Engineer: The target is the N-terminal domain of a type II secretion system GspE protein from Spirochaetota, and the site is a patch of helices and loops. Our binder is an 89-residue minibinder.

Target: MGSTAKPTERIGEFLVRIGALTSVQADEVLAAQRKQPGKLFGELAIELGFINDEAVNRYLEAKDKGENLNNG

Starting binder: SMKRRVARKLIRYSRRLRRLTTSKRHRRILTRIIRLVKRDVKTMSEKEFLFFAIDITAILIYVATGKDVKGKEAAALLAALKALLKELQ

The predicted pose of the binder on its target:
Amino acid sequence: MGSTAKPTERIGEFLVRIGALTSVQADEVLAAQRKQPGKLFGELAIELGFINDEAVNRYLEAKDKGENLNNG
Amino acid sequence: SMKRRVARKLIRYSRRLRRLTTSKRHRRILTRIIRLVKRDVKTMSEKEFLFFAIDITAILIYVATGKDVKGKEAAALLAALKALLKELQ
Repeated sequence: MGSTAKPTERIGEFLVRIGALTSVQADEVLAAQRKQPGKLFGELAIELGFINDEAVNRYLEAKDKGENLNNG
Repeated sequence: SMKRRVARKLIRYSRRLRRLTTSKRHRRILTRIIRLVKRDVKTMSEKEFLFFAIDITAILIYVATGKDVKGKEAAALLAALKALLKELQ
């Protein structure tokens, strides 16, 4: 909890940071979330069609690299 | 522990999706997910892993809702994935 930037980073911010969503797409998901506050950001991104194979591959590559940073 | 329980579910659901999908690209994605989950449950803190698990569950839902996955088994798996996503939030 103390570090909210990394372990509690909102999924939308992470996806934009690694290039899986554009900032405009992330804003649209947030707007939809305000209308459906019981739904998670990721659920809405999928429903809106913003998640695709390219975004998934970028995300997974970023997670793979994050683990490998300590191999250095 | 909770991260180990969640990891086992993610691996099981990923393997079921891998058997169900007609997409070679999605099978490669699912294989990579399984490898990452097995590695990261050992190396991430419980909190970090559970945030990672939210992301992975969303990806599995994405794959499960695609046109390359059909049938009653796929619908049951999708329901299980949505239930897991709710549990993790």

How do they meet?

Analyst: Mainly through the binder's second and third helices. Every structure and binding change here comes from a model's prediction of the interface, not from measurement. Each round is compared with the reference, the best design so far.

Engineer: True or false: methionine in place of the binder's Phe52 would boost predicted affinity.

Analyst: False; it stays about level. Phenylalanine rests against target Tyr59 and Lys63, while methionine only grazes Tyr59, so the ring seems dispensable. The reference stands.

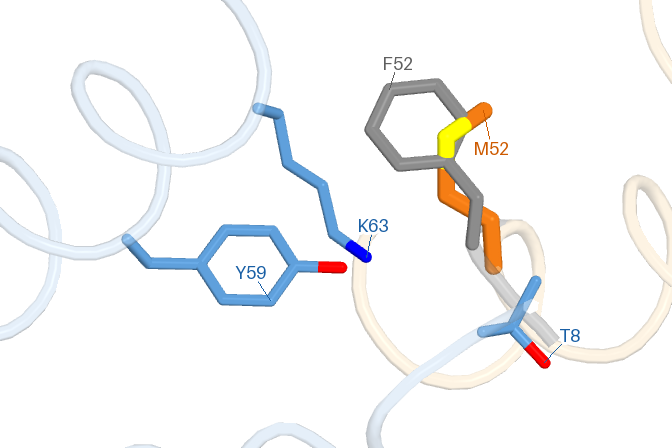
Methionine in place of Phe52 near target Tyr59 and Lys63, with the old side chain gray, the new orange and target residues blue. In every panel, a dashed line is a polar contact in that particular model; the discussion ignores those that don't recur across predictions.

Engineer: Is binding enhanced by serine in place of Arg32 and lysine in place of Leu36?

Analyst: No, predicted binding is diminished. Both originals cover target Leu60, which serine scarcely reaches. Lysine shifts to target Lys63 and pairs with Asp64, while binder Arg39 loses its bonds to both. Uncovering Leu60 may contribute.

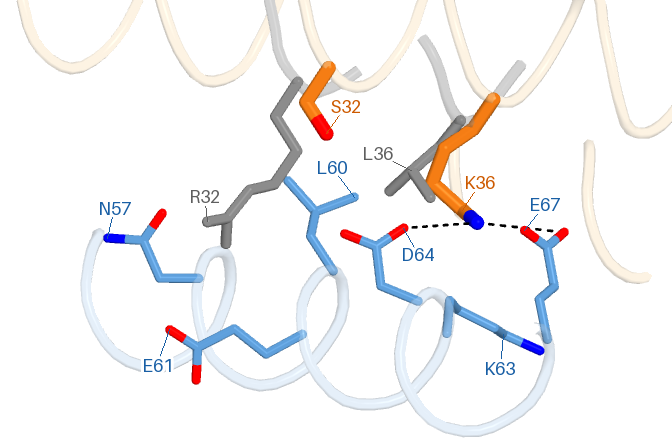
Serine in place of Arg32 and lysine in place of Leu36, near target Leu60, Lys63 and Asp64.

Engineer: Is the binder improved by methionine in place of Ile59 and isoleucine in place of Tyr62?

Analyst: It appears not; predicted binding worsens sharply. Ile59 sits against target Val56 and Tyr59, and Tyr62 against Ile46, Ile51, Asn52 and Val56 while hydrogen-bonding to Asp53. The model cannot place the variant reliably, so its contacts are unknown.

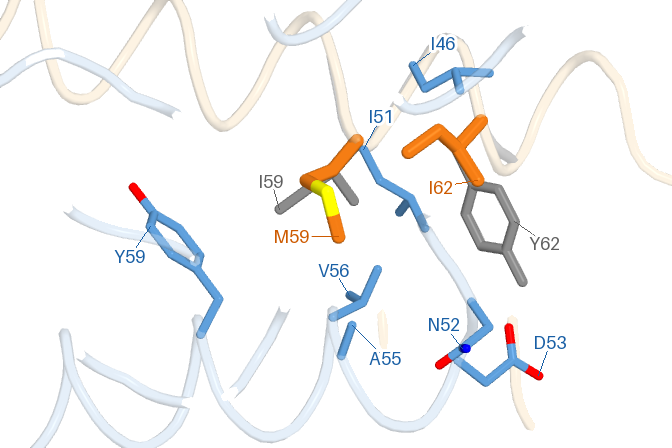
Methionine in place of Ile59 and isoleucine in place of Tyr62, laid onto the earlier pose near target Ile46, Asp53 and Val56.

Engineer: Evaluate leucine in place of Phe52 with isoleucine in place of Ala58.

Analyst: Predicted affinity increases greatly, and this becomes the reference. Alanine hardly reaches target Ile46, whereas isoleucine nestles against Leu40, Gly42 and Ile46, plausibly filling a hydrophobic gap. Leucine keeps target Lys63, and binder Asp55 gains a hydrogen bond to target Ile11's backbone. The two swaps share the credit.

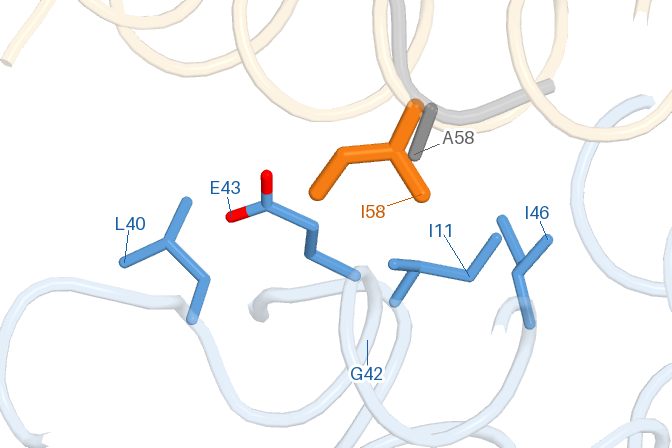
Isoleucine in place of Ala58, near target Leu40, Gly42 and Ile46.

Engineer: Explain what phenylalanine in place of Tyr62 and tyrosine in place of Leu85 do.

Analyst: They impair predicted binding. Phenylalanine keeps the packing but, lacking a hydroxyl, loses the hydrogen bonds to target Asp53. The new tyrosine trades target Glu43 for Leu40 and Gly42, and binder Asp55 lets go of target Arg10 and Ile11. Either swap could be responsible.

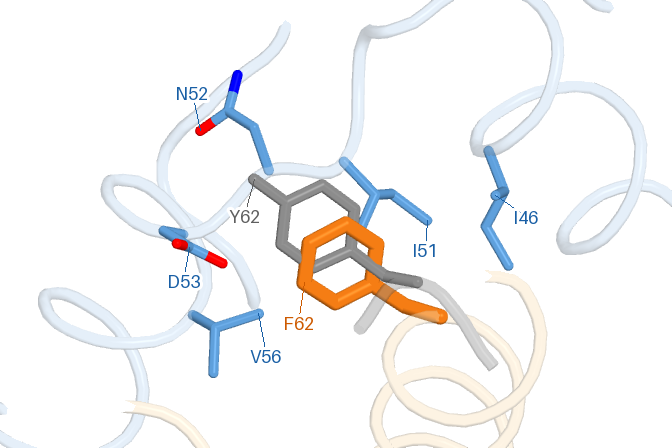
Phenylalanine in place of Tyr62, near target Ile46, Asp53 and Val56.

Engineer: True or false: lysine in place of Ile58 would boost predicted affinity.

Analyst: False; it falls steeply. Lysine retains target Ile46 but loses Leu40 and Gly42, and brings its positive charge close to Arg10. Poorer packing and repulsion probably both matter.

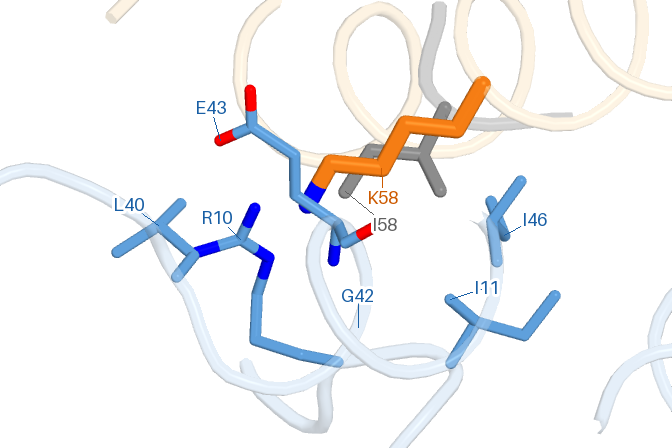
Lysine in place of Ile58, near target Arg10, Leu40 and Ile46.

Engineer: Is binding enhanced by histidine in place of Leu36 and valine in place of Tyr62?

Analyst: No, predicted binding is greatly diminished, and no trustworthy arrangement emerges. Leu36 touches target Lys63 in the reference. Valine lacks tyrosine's reach and its hydroxyl for target Asp53, but histidine may also be at fault.

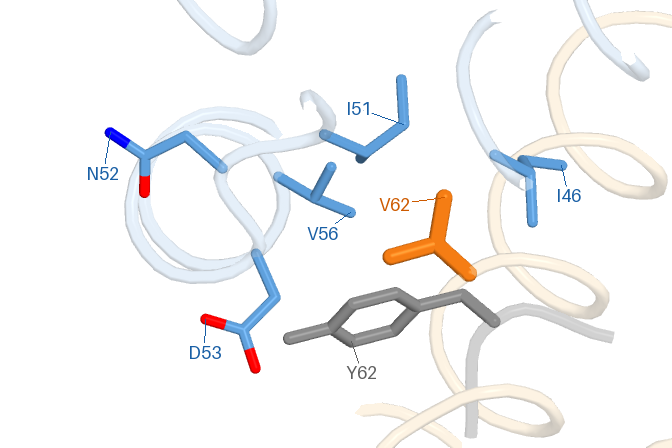
Valine in place of Tyr62, near target Ile46, Asp53 and Val56.

Engineer: Is the binder improved by proline in place of Arg32?

Analyst: It appears not; predicted binding is much worse. Contact with target Leu60 disappears, the binder shifts, and its Ile29 leaves target Asn57. Proline lacks the backbone hydrogen a helix needs, so it may distort the second helix.

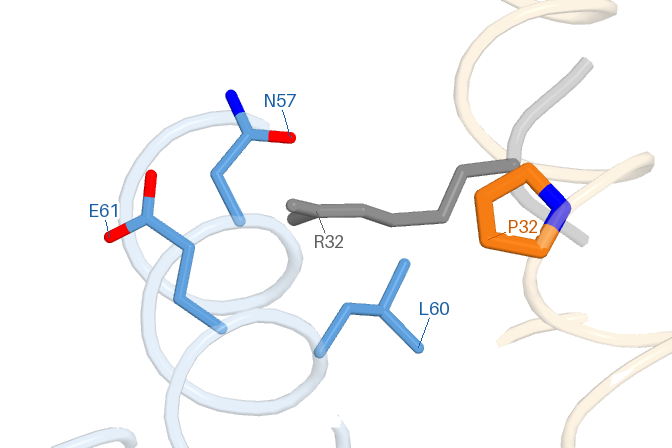
Proline in place of Arg32, near target Asn57 and Leu60.

Engineer: Evaluate methionine in place of Asp55.

Analyst: There is no discernible effect on predicted affinity. Aspartate hydrogen-bonds to target Tyr59 and Ile11's backbone. With methionine the binder shifts, and the side chain meets target Ile18, Ala20 and Tyr59. Hydrophobic contact may offset the lost bonds. We keep aspartate.

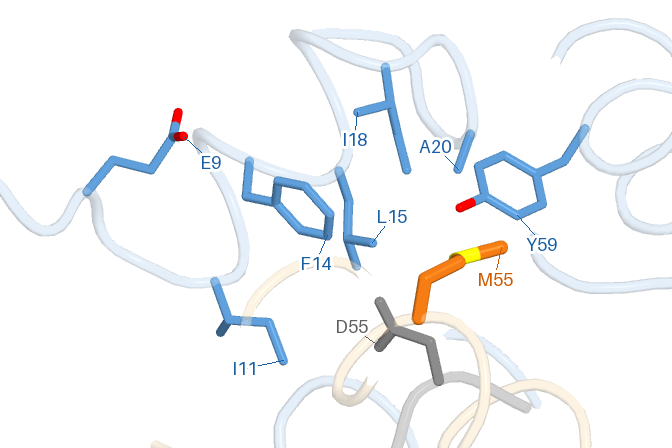
Methionine in place of Asp55, near target Ile11, Ile18, Ala20 and Tyr59.

Engineer: Explain what phenylalanine in place of Arg25 and glutamate in place of Arg32 do.

Analyst: They severely impair predicted binding. Phenylalanine touches target Asp53 and Asn57 but cannot replace arginine's salt bridge to Asp53, and glutamate loses target Leu60. Both remove positive charge facing an acidic stretch, which may add to the cost.

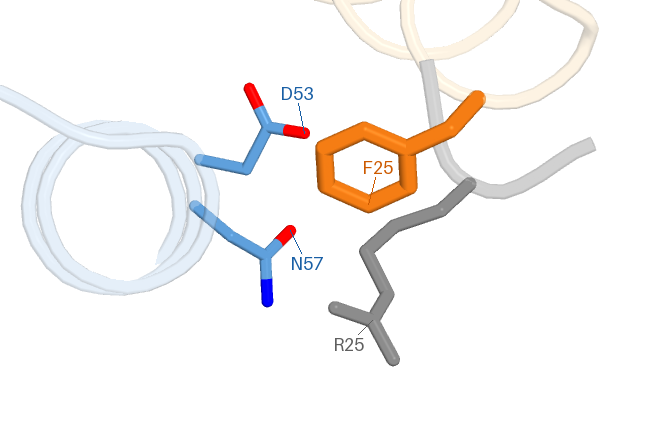
Phenylalanine in place of Arg25, near target Asp53 and Asn57.

Engineer: True or false: arginine in place of Tyr62 would boost predicted affinity.

Analyst: False; it drops sharply. Arginine forms a salt bridge with target Asp53 and keeps Ile46, Ile51 and Asn52, but loses Val56 and the bond to Asp53's backbone. Binder Asp55 also releases target Arg10 and Ile11. Charge pairing apparently cannot replace tyrosine's fit.

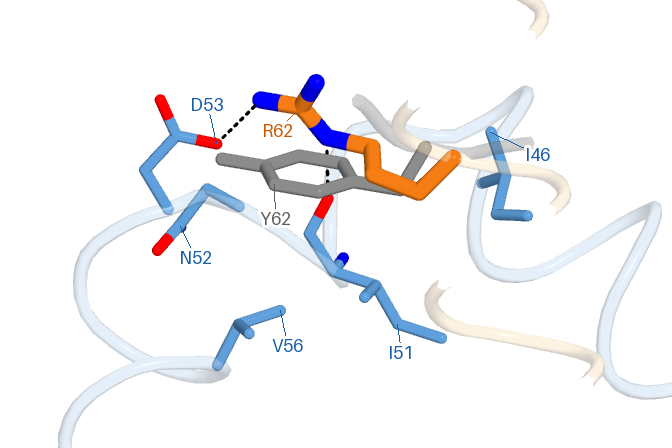
Arginine in place of Tyr62, near target Ile51, Asp53 and Val56.

Engineer: Is binding enhanced by leucine in place of Phe51?

Analyst: Yes, predicted binding is enhanced, making this the reference. Phenylalanine only brushes target Thr8 and Arg10. Leucine settles against Thr8, and binder Asp55 gains a salt bridge with Arg10. The smaller side chain may fit this loop better.

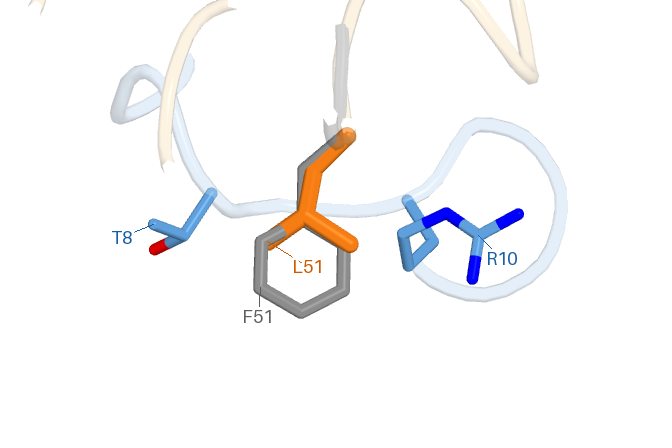
Leucine in place of Phe51, near target Thr8 and Arg10.

Engineer: Is the binder improved by lysine in place of Arg39 and threonine in place of Leu77?

Analyst: It appears not; the prediction hardly changes. Arginine engages target Asp64, Glu67 and Asn68, while lysine forms salt bridges with the first two, perhaps a fair exchange. Neither residue at 77 holds a lasting target contact. The reference stands.

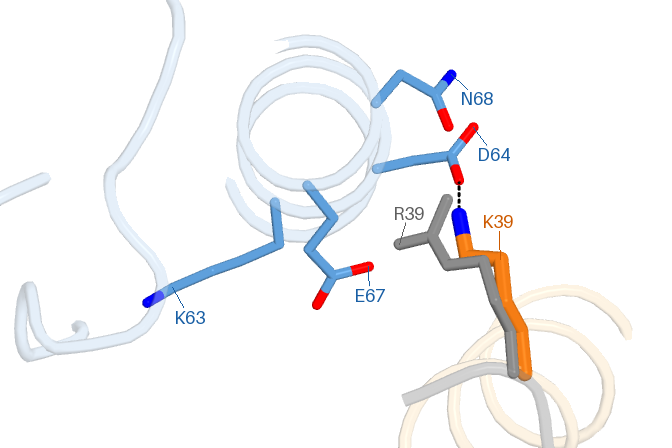
Lysine in place of Arg39, near target Asp64, Glu67 and Asn68.

Engineer: Evaluate lysine in place of Arg39 with aspartate in place of Leu51.

Analyst: Predicted affinity decreases. Lysine keeps only its salt bridge to target Asp64. Aspartate leaves target Thr8 to pair with Arg10, and binder Glu48 loses target Pro7. Since lysine is tolerated in the previous round, aspartate is the likelier cause.

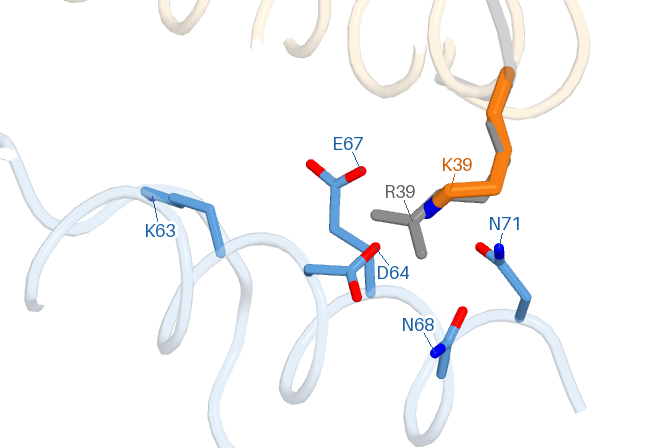
Lysine in place of Arg39, near target Asp64 and Glu67.

Engineer: Explain what valine in place of Ile33 and alanine in place of Arg39 do.

Analyst: They leave predicted binding about unchanged, so neither is kept. Valine still meets target Leu60. Alanine gives up the bonds to target Asp64 and Asn68 and just skims Glu67, suggesting that those polar contacts contribute little.

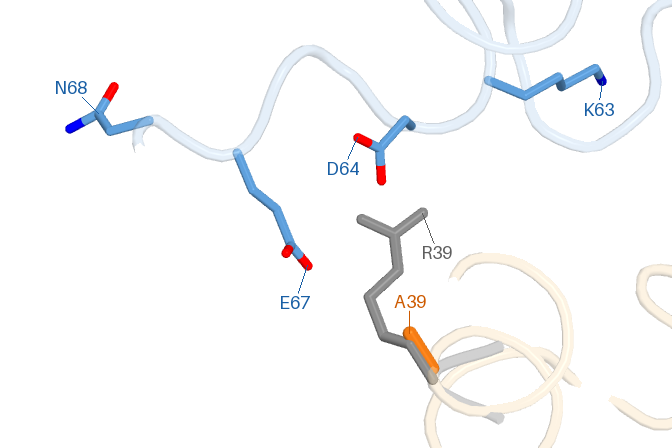
Alanine in place of Arg39, near target Asp64, Glu67 and Asn68.

Engineer: True or false: tryptophan in place of Glu48 and histidine in place of Tyr62 would boost predicted affinity.

Analyst: False; it falls a long way. Tryptophan trades target Pro7 for Thr8. Histidine keeps a hydrogen bond to target Asp53 but loses its backbone, along with Ile51 and Val56. The smaller ring may underfill the site, though tryptophan could contribute.

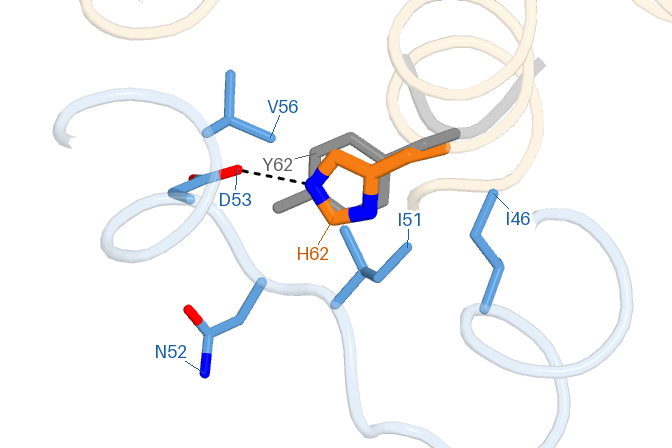
Histidine in place of Tyr62, near target Ile51, Asp53 and Val56.

Engineer: Is binding enhanced by alanines in place of Arg32 and Leu36?

Analyst: No, predicted binding is much diminished. The first alanine scarcely reaches target Leu60, the second loses Lys63, and the binder shifts. Together, the longer side chains probably help seat the second helix.

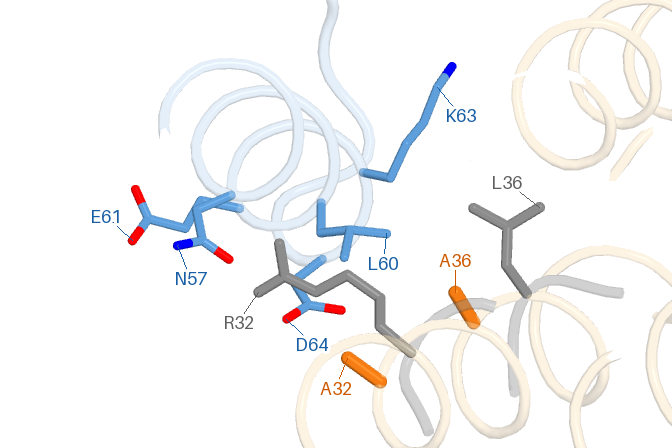
Alanines in place of Arg32 and Leu36, near target Leu60 and Lys63.

Engineer: Which design comes out best?

Analyst: The one with leucines in place of Phe51 and Phe52 and isoleucine in place of Ala58. It has a confidently modelled interface and is predicted to bind far better than the start.

Final binder: SMKRRVARKLIRYSRRLRRLTTSKRHRRILTRIIRLVKRDVKTMSEKEFLLLAIDITIILIYVATGKDVKGKEAAALLAALKALLKELQ

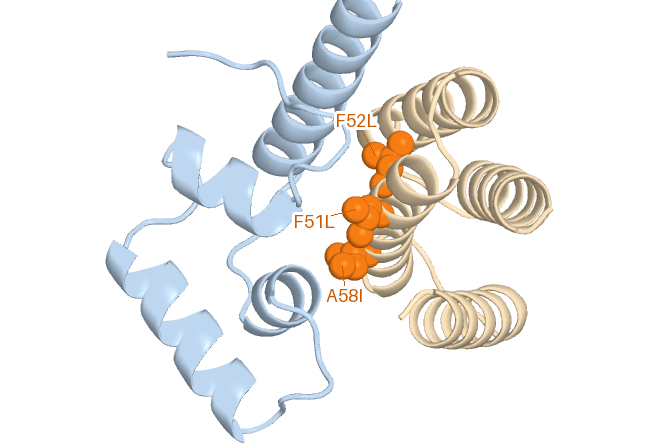
The final complex, with the target pale blue, the binder pale orange and side chains that differ from the start as orange spheres.

Engineer: What does this target want from a binder?

Analyst: The predictions favor a snug third helix: hydrophobic isoleucine at 58 against target Leu40, Gly42 and Ile46, leucine at 51 against Thr8, and tyrosine at 62, combining packing with hydrogen bonds to Asp53. Leu52 and Ile59 line that face too, though their separate contributions are unresolved.

On the second helix, they favor keeping Arg25 beside target Asp53, Arg32 over Leu60 and Leu36 against Lys63, with the evidence coming mostly from paired swaps. Binder positions 33, 39 and 55 allow some latitude. The predictions argue against replacing Tyr62, putting lysine at 58 or proline at 32, shortening 32 and 36 together, and giving up close packing for a salt bridge.